# Side-chain swaps in a minibinder against a PDZ domain-containing protein

The target is a PDZ domain-containing protein from Asteroidea: MEECENDPRTRTLDVTLQGGAPWGFSVKGGSEHRCPLTIARIEPGGKASQSGALQVDDIILSINSVECEAHTEAIQLVKGSPDTLQLIIQRFVGPSVHLSGC

The starting minibinder is: GPPPPEEYLAGPYEVDGKTVFLAKKDTDDNGIYDRYLVSINGKDLEVKESDKDEVIVEYENTLYLIPVSKEAIKKNLIKLIPIKKQ

Structure prediction before any mutation:
């Protein structure tokens, strides 16, 4: 059975947060857990919330131009980002579909 | 198997000439962060005591209390407060 990764109901978005930590979101999953690395929560009033550019269940594809799938790798990349944080994310934009973590 | 961890990233910060990194984890998927990752100047530290508002770590033979409450993080009140060993 073949898996198709190019779903026409997804979009790839470039998100940049400014102003230094805290960035105001949490991450969940990753390749260690055999599931996508995703945005789990967005802190009300935080930088991610204020930007409006991230959503829960966005799949993280890269951080600061480094492709990453592992949870621990994502943590290390964010840890190295004191002033700006750039994310490439994949977002479902089709009809109501709930994407669960693992 | 255990649920995948959720981790909120609250660092890095520059505090008293040191780089401090904090992360909060929800290890049992109940919506409540229950563990911390702390490093100072790139060194991961054993968390001696923790709750939702404070952690205690030892760095270079000094115990530090670090506020980690939601308000402390949101207001950028991350400090390294030296305390006496018992």
């Amino acid at each position: 059975m073949e898996e198709c990764e190019n779903d026409p109901r997804t979009r790839t978005l470039d998100v940049t947060l400014q102003g230094g930590a805290p960035w105001g979101f949490s991450v969940k999953g990753g390749s260690e857990h055999r599931c996508p690395l995703t945005i789990a929560r967005i802190e009300p009033g935080g930088k991610a919330s204020q930007s409006g550019a991230l959503q829960v269940d966005d799949i993280i594809l890269s951080i600061n131009s480094v492709e990453c799938e592992a949870h621990t790798e994502a943590i290390q990349l964010v840890k190295g980002s004191p002033d700006t944080l750039q994310l490439i994310i994949q977002r479902f934009v089709g009809p109501s579909v709930h994407l669960s973590g693992c | 198997g255990p649920p995948p961890p959720e981790e909120y990233l609250a660092g890095p910060y520059e505090v008293d000439g040191k780089t401090v990194f904090l992360a909060k984890k929800d290890t049992d998927d109940n919506g409540i962060y229950d563990r911390y990752l702390v490093s100072i100047n790139g060194k991961d530290l054993e968390v001696k005591e923790s709750d939702k508002d404070e952690v205690i770590v030892e760095y270079e033979n000094t115990l530090y209390l670090i506020p980690v409450s939601k308000e402390a993080i949101k207001k950028n009140l991350i400090k390294l407060i030296p305390i006496k060993k018992q």

Nothing here is measured; every structure and outcome is a computed prediction.

1. What happens when the starting binder takes p.Glu7Ile and p.Tyr13Phe, both in its first strand? The candidate is predicted to bind far better and becomes the parent sequence. Ile7 keeps the backbone hydrogen bond to target Val27 and the contact with target Ile75, and trades a hydrogen bond to target His71 for packing. Phe13 rests on target Pro22, as the tyrosine does. A nonpolar neighbour may suit target Ile75, but neither swap can be credited alone.

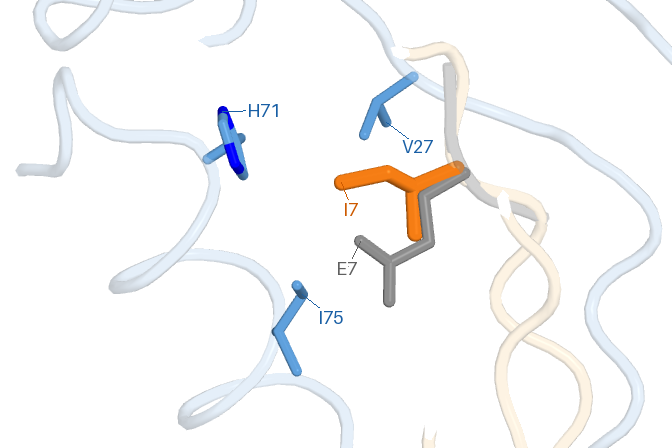
Binder p.Glu7Ile, with the old side chain gray, the new one orange, and target Val27, His71 and Ile75 blue. These views use one predicted model apiece and draw its polar contacts as dashes; the text follows the consensus of the predictions, so the two can differ.

2. What does p.Phe21Ala do in the binder's second strand? A much weaker binder is expected, and the swap is dropped. Phe21 lies against Ile75, Val78 and Lys79 on a target helix. Alanine probably leaves that largely nonpolar patch uncovered, although the candidate cannot be placed reliably on the target.

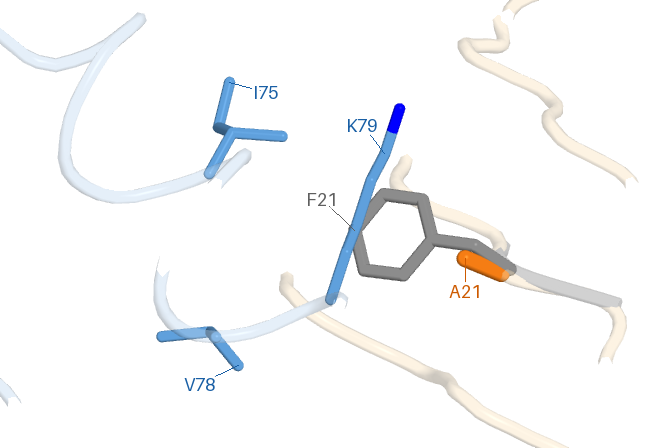
Binder p.Phe21Ala beside target Ile75, Val78 and Lys79.

3. How about p.Pro5Ser in the binder's opening loop, with p.Ile73Phe in its helix? This pair is predicted to bind far worse and is set aside. Pro5 sits against target His33, which serine only grazes, and Phe73 fails to keep isoleucine's contact with target Pro22. Either loss could matter, as could a more flexible loop.

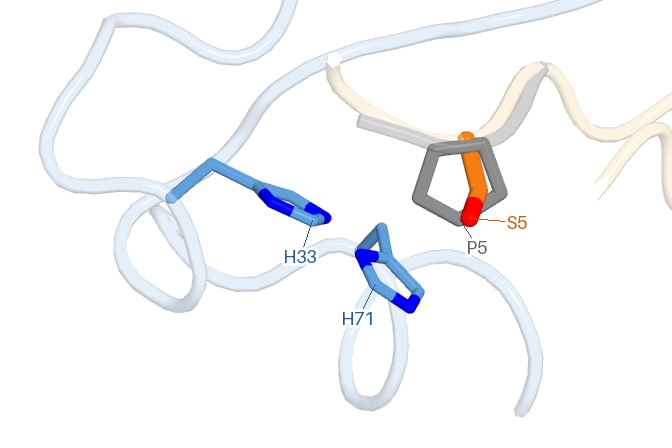
Binder p.Pro5Ser with target His33 and His71.

4. What if the first strand carries p.Glu6Met and p.Pro12Gln? Predicted binding is far worse, with no dependable placement, so the parent sequence stays. Glu6 forms a hydrogen bond to target Ser26 and a salt bridge with target Arg41, while Pro12 meets target Lys79, Ser81 and Pro82. Uncharged methionine cannot make that bridge, which may explain part of the decline.

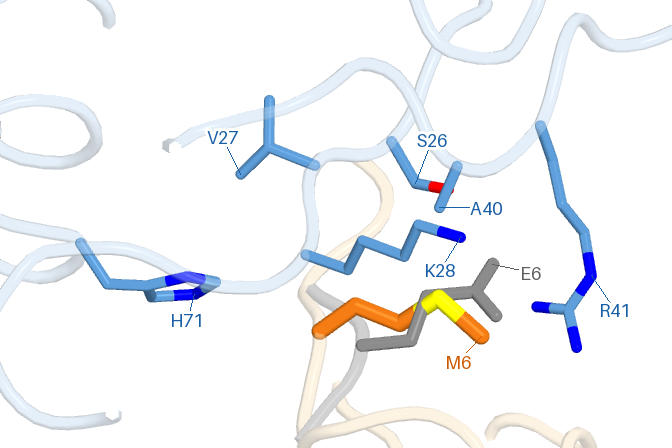
Binder p.Glu6Met among target residues including Ser26, Ala40 and Arg41.

5. How do the neighbouring swaps p.Glu6Leu and p.Ile7Val fare? The candidate is expected to be a far weaker binder, and neither is kept. Val7 retains isoleucine's partners. Leu6 still touches target Ser26 and Arg41 but makes neither polar bond, and binder Tyr33 also loses hold of that arginine. The missing polar bonds are a plausible cause, though the shorter valine may contribute.

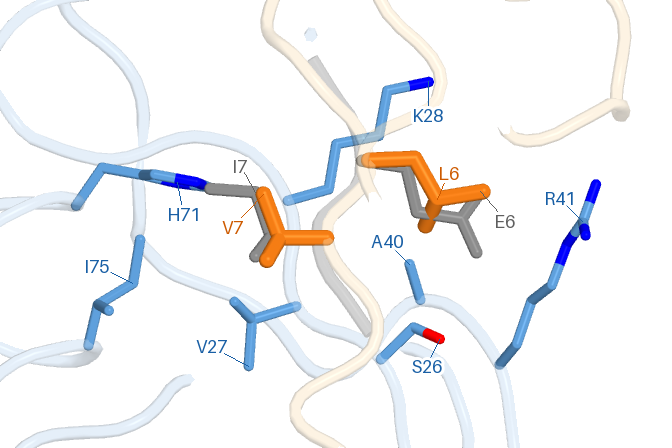
Binder p.Glu6Leu and p.Ile7Val near target Ser26, Val27, Arg41, His71 and Ile75.

6. What comes of p.Glu14Lys in the first strand and p.Thr27Ser in a loop? The candidate is predicted to bind better, and both swaps enter the parent sequence. Glu14 has no lasting target contact, whereas Lys14 leans on target Pro82 and forms a salt bridge with target Asp83. Binder Leu9 also gains a backbone hydrogen bond to target Gly24. Binder position 27 has no steady partner before or after, so the new charge pairing is the likelier, though unproven, explanation.

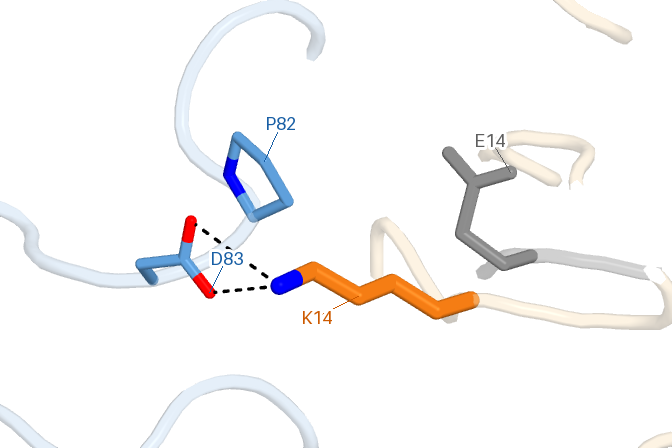
Binder p.Glu14Lys beside target Pro82 and Asp83.

7. Where do p.Pro4Glu, in the opening loop, and p.Glu6Ala lead? They give a candidate predicted to bind much worse, which is discarded. Pro4 touches target Lys28, Gly29 and His33; Glu4 keeps only the glycine and adds target Cys35. Ala6 loses the bonds to target Ser26 and Arg41, and backbone hydrogen bonds to target Trp23 and Gly24 disappear, suggesting a more loosely seated strand.

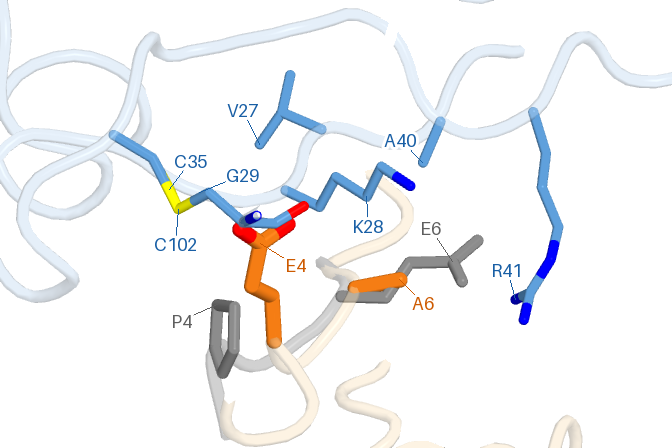
Binder p.Pro4Glu and p.Glu6Ala near target Lys28, Gly29, Cys35 and Arg41.

8. What about two aspartates in the first strand, p.Glu6Asp and p.Tyr8Asp? A far weaker binder is expected, so the parent sequence stands. Asp6 preserves the hydrogen bond and salt bridge but loses glutamate's packing on target Ser26, Ala40 and Arg41. Tyr8 covers target Gly24, Phe25, Ser26 and Glu43, a surface Asp8 hardly reaches. Shorter reach, or added negative charge near target Glu43, may be responsible.

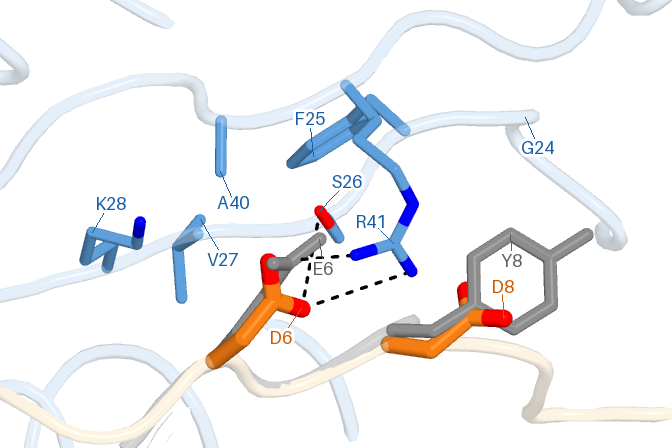
Binder p.Glu6Asp and p.Tyr8Asp near target Gly24, Phe25, Ser26 and Arg41.

9. What follows from adding a hydroxyl to each of two rings, through p.Phe13Tyr and p.Phe21Tyr? The candidate is predicted to bind far worse and is not kept. In the parent sequence, Phe13 meets target Ala21 and Pro22, and binder Phe21 covers the target helix; the new contacts are too uncertain to read. Because the starting design accommodates Tyr13, suspicion falls on Tyr21, whose hydroxyl may fit poorly there.

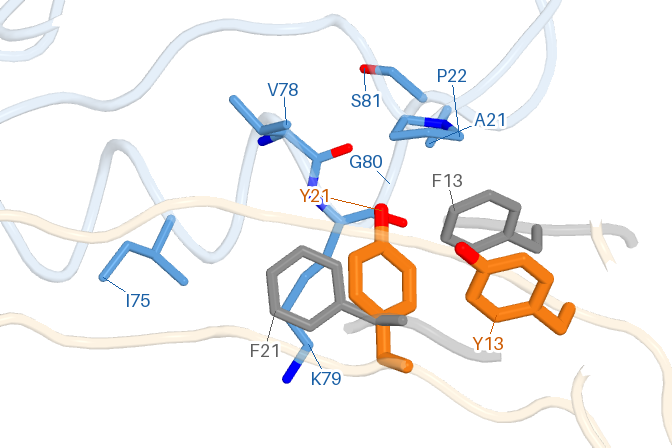
Binder p.Phe13Tyr and p.Phe21Tyr near target Ala21, Pro22, Ile75, Val78 and Lys79.

10. How does p.Pro4Thr do alone? It is predicted to bind worse, and proline stays. Threonine touches the same target residues, Lys28, Gly29 and His33, so local contacts do not explain the result. Farther along, binder Leu9 loses its backbone bond to target Gly24 and its packing on target Val27. Proline's stiffness may help position the strand.

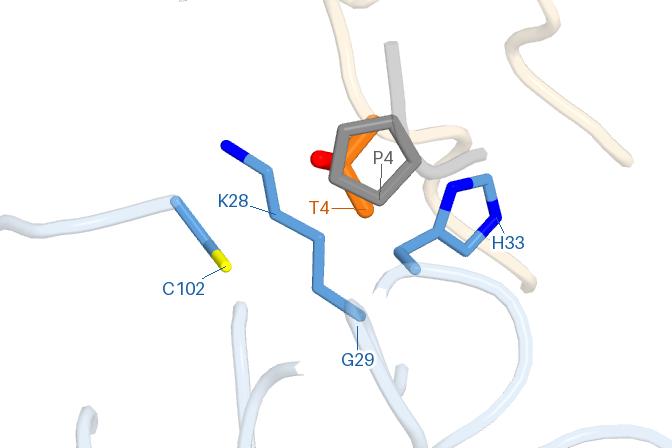
Binder p.Pro4Thr with target Lys28, Gly29, His33 and Cys102.

11. What if two first-strand rings give way to smaller side chains, with p.Tyr8Thr and p.Phe13Val? Predicted binding is about the same, and the parent sequence is retained. Thr8 only brushes target Ser26 and Arg41, and Val13 skims target Ala21 and Pro22. Binder Leu9 loses backbone bonds, but new packing, including binder Ala23 on target Ile75, may compensate. Neither ring appears essential.

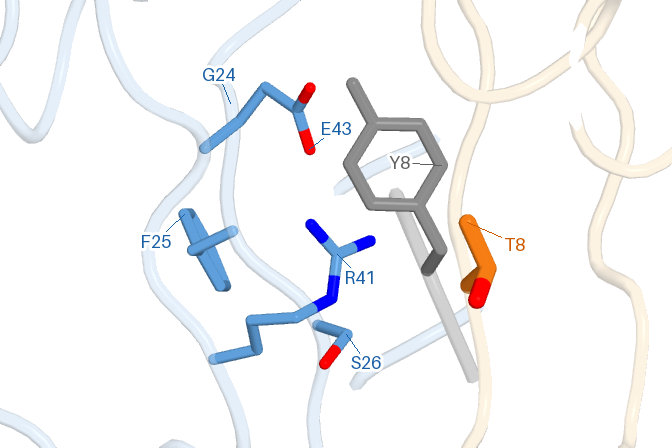
Binder p.Tyr8Thr with target Gly24, Phe25, Ser26, Arg41 and Glu43.

12. What is the effect of p.Phe21Leu, which keeps that second-strand position nonpolar? The candidate is expected to be a much weaker binder and is dropped. No trustworthy bound arrangement emerges. Nonpolar character alone seems insufficient against target Ile75, Val78 and Lys79, where phenylalanine's broad, flat ring may be what fits.

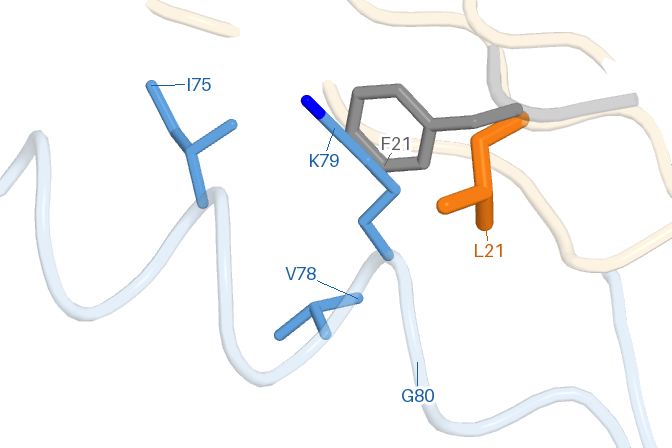
Binder p.Phe21Leu, laid onto the parent sequence's pose, with target Ile75, Val78, Lys79 and Gly80.

13. And p.Glu6Arg together with p.Phe21Met? This candidate is predicted to bind far worse, leaving the parent sequence in place. Its position on the target is unresolved. Arginine would put a positive charge where Glu6 pairs with target Arg41, and methionine would replace the ring on the target helix with a flexible chain. Either could account for the loss.

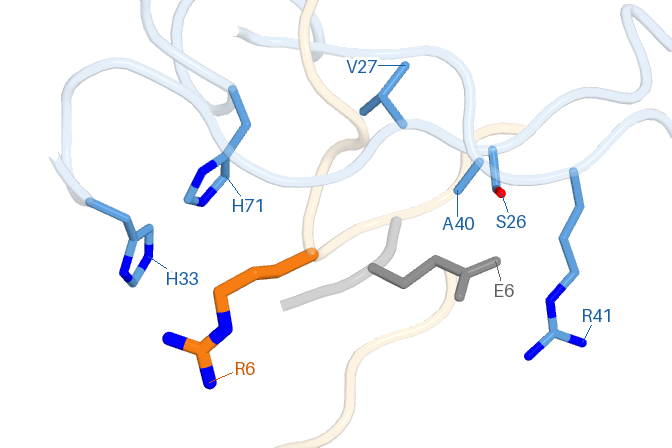
Binder p.Glu6Arg, laid onto the parent sequence's pose, near target Ser26, Ala40 and Arg41.

14. What does p.Pro12Ser do in the first strand? A stronger binder is expected, and this candidate becomes the parent sequence. Pro12 lies against target Val78, Lys79, Ser81 and Pro82. Serine keeps only the packing on Pro82 but adds a hydrogen bond to the backbone of target Lys79. That bond, at the end of the target helix, plausibly outweighs the lost packing.

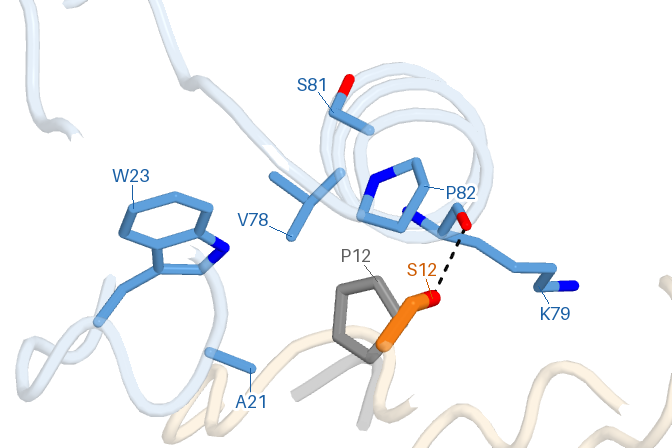
Binder p.Pro12Ser near target Val78, Lys79, Ser81 and Pro82.

15. How does the binder respond to p.Phe13Tyr with p.Phe21Ile? It is predicted to bind far worse, so both phenylalanines stay. Their partners are target Ala21 and Pro22 for the first and the target helix for the second, while the candidate has no reliable placement. Branched isoleucine may be a poor substitute for the ring, in keeping with the other swaps there, though it is not tested alone.

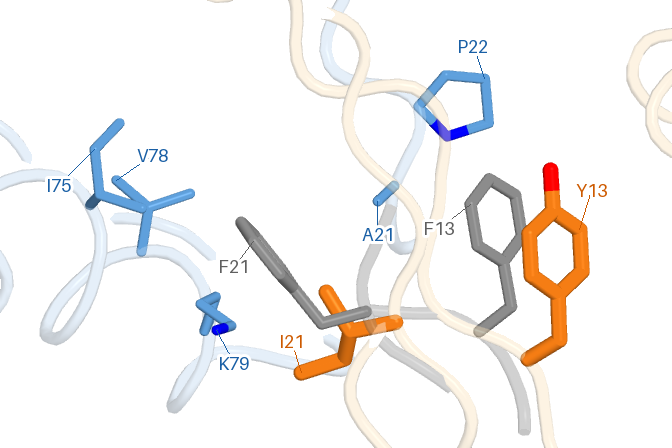
Binder p.Phe13Tyr and p.Phe21Ile with target Ala21, Pro22, Ile75, Val78 and Lys79.

16. What happens with p.Leu37Ile in the binder's third strand and p.Lys74Ser in its helix? The candidate is predicted to bind about as well as the parent sequence, which is kept. Binder position 37 grazes target Ile75 either way, and position 74 shifts from faint contact with target Pro22 and Pro44 to faint contact with target Pro22 and Glu43. Both positions seem peripheral.

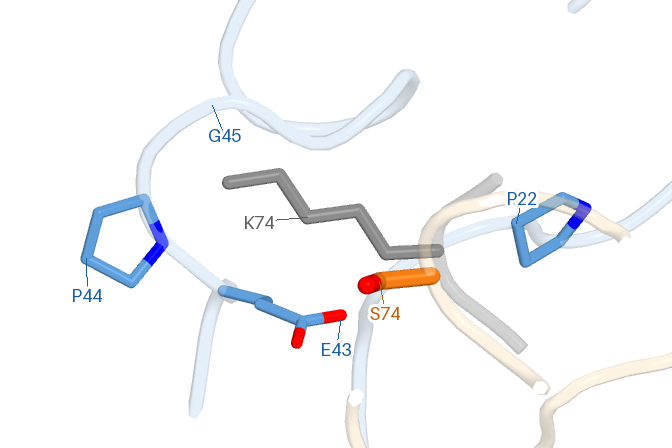
Binder p.Lys74Ser with target Pro22, Glu43, Pro44 and Gly45.

The best design overall is candidate 14, which carries p.Glu7Ile, p.Pro12Ser, p.Tyr13Phe, p.Glu14Lys and p.Thr27Ser. It is predicted to bind far better than the start, with a confidently modelled interface.

Its sequence is: GPPPPEIYLAGSFKVDGKTVFLAKKDSDDNGIYDRYLVSINGKDLEVKESDKDEVIVEYENTLYLIPVSKEAIKKNLIKLIPIKKQ

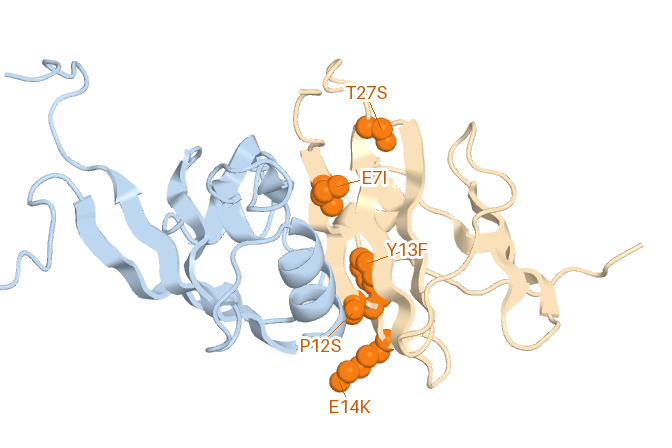
The whole final complex, with the target pale blue, the binder pale orange and side chains that differ from the start as orange spheres.

What, then, does this target want from a binder? The predictions favor a strand whose backbone pairs with target Val27, Phe25 and Trp23 through binder positions 7, 9 and 10. Nonpolar Ile7 and Leu9 face the target helix alongside binder Phe21, where every replacement tried, alone or paired, is predicted to bind far worse. At binder position 6 they favor glutamate, which combines packing with bonds to target Ser26 and Arg41, although the swaps there all come with a second change.

Around this core, they favor binder Pro4 and probably Pro5, serine at position 12 to bond with the backbone of target Lys79, and probably lysine at position 14 opposite target Asp83. Binder positions 8, 13, 37 and 74 tolerate some variation. The predictions argue against replacing or hydroxylating the binder's Phe21 ring and, less directly, against shortening Glu6 or removing or reversing its charge.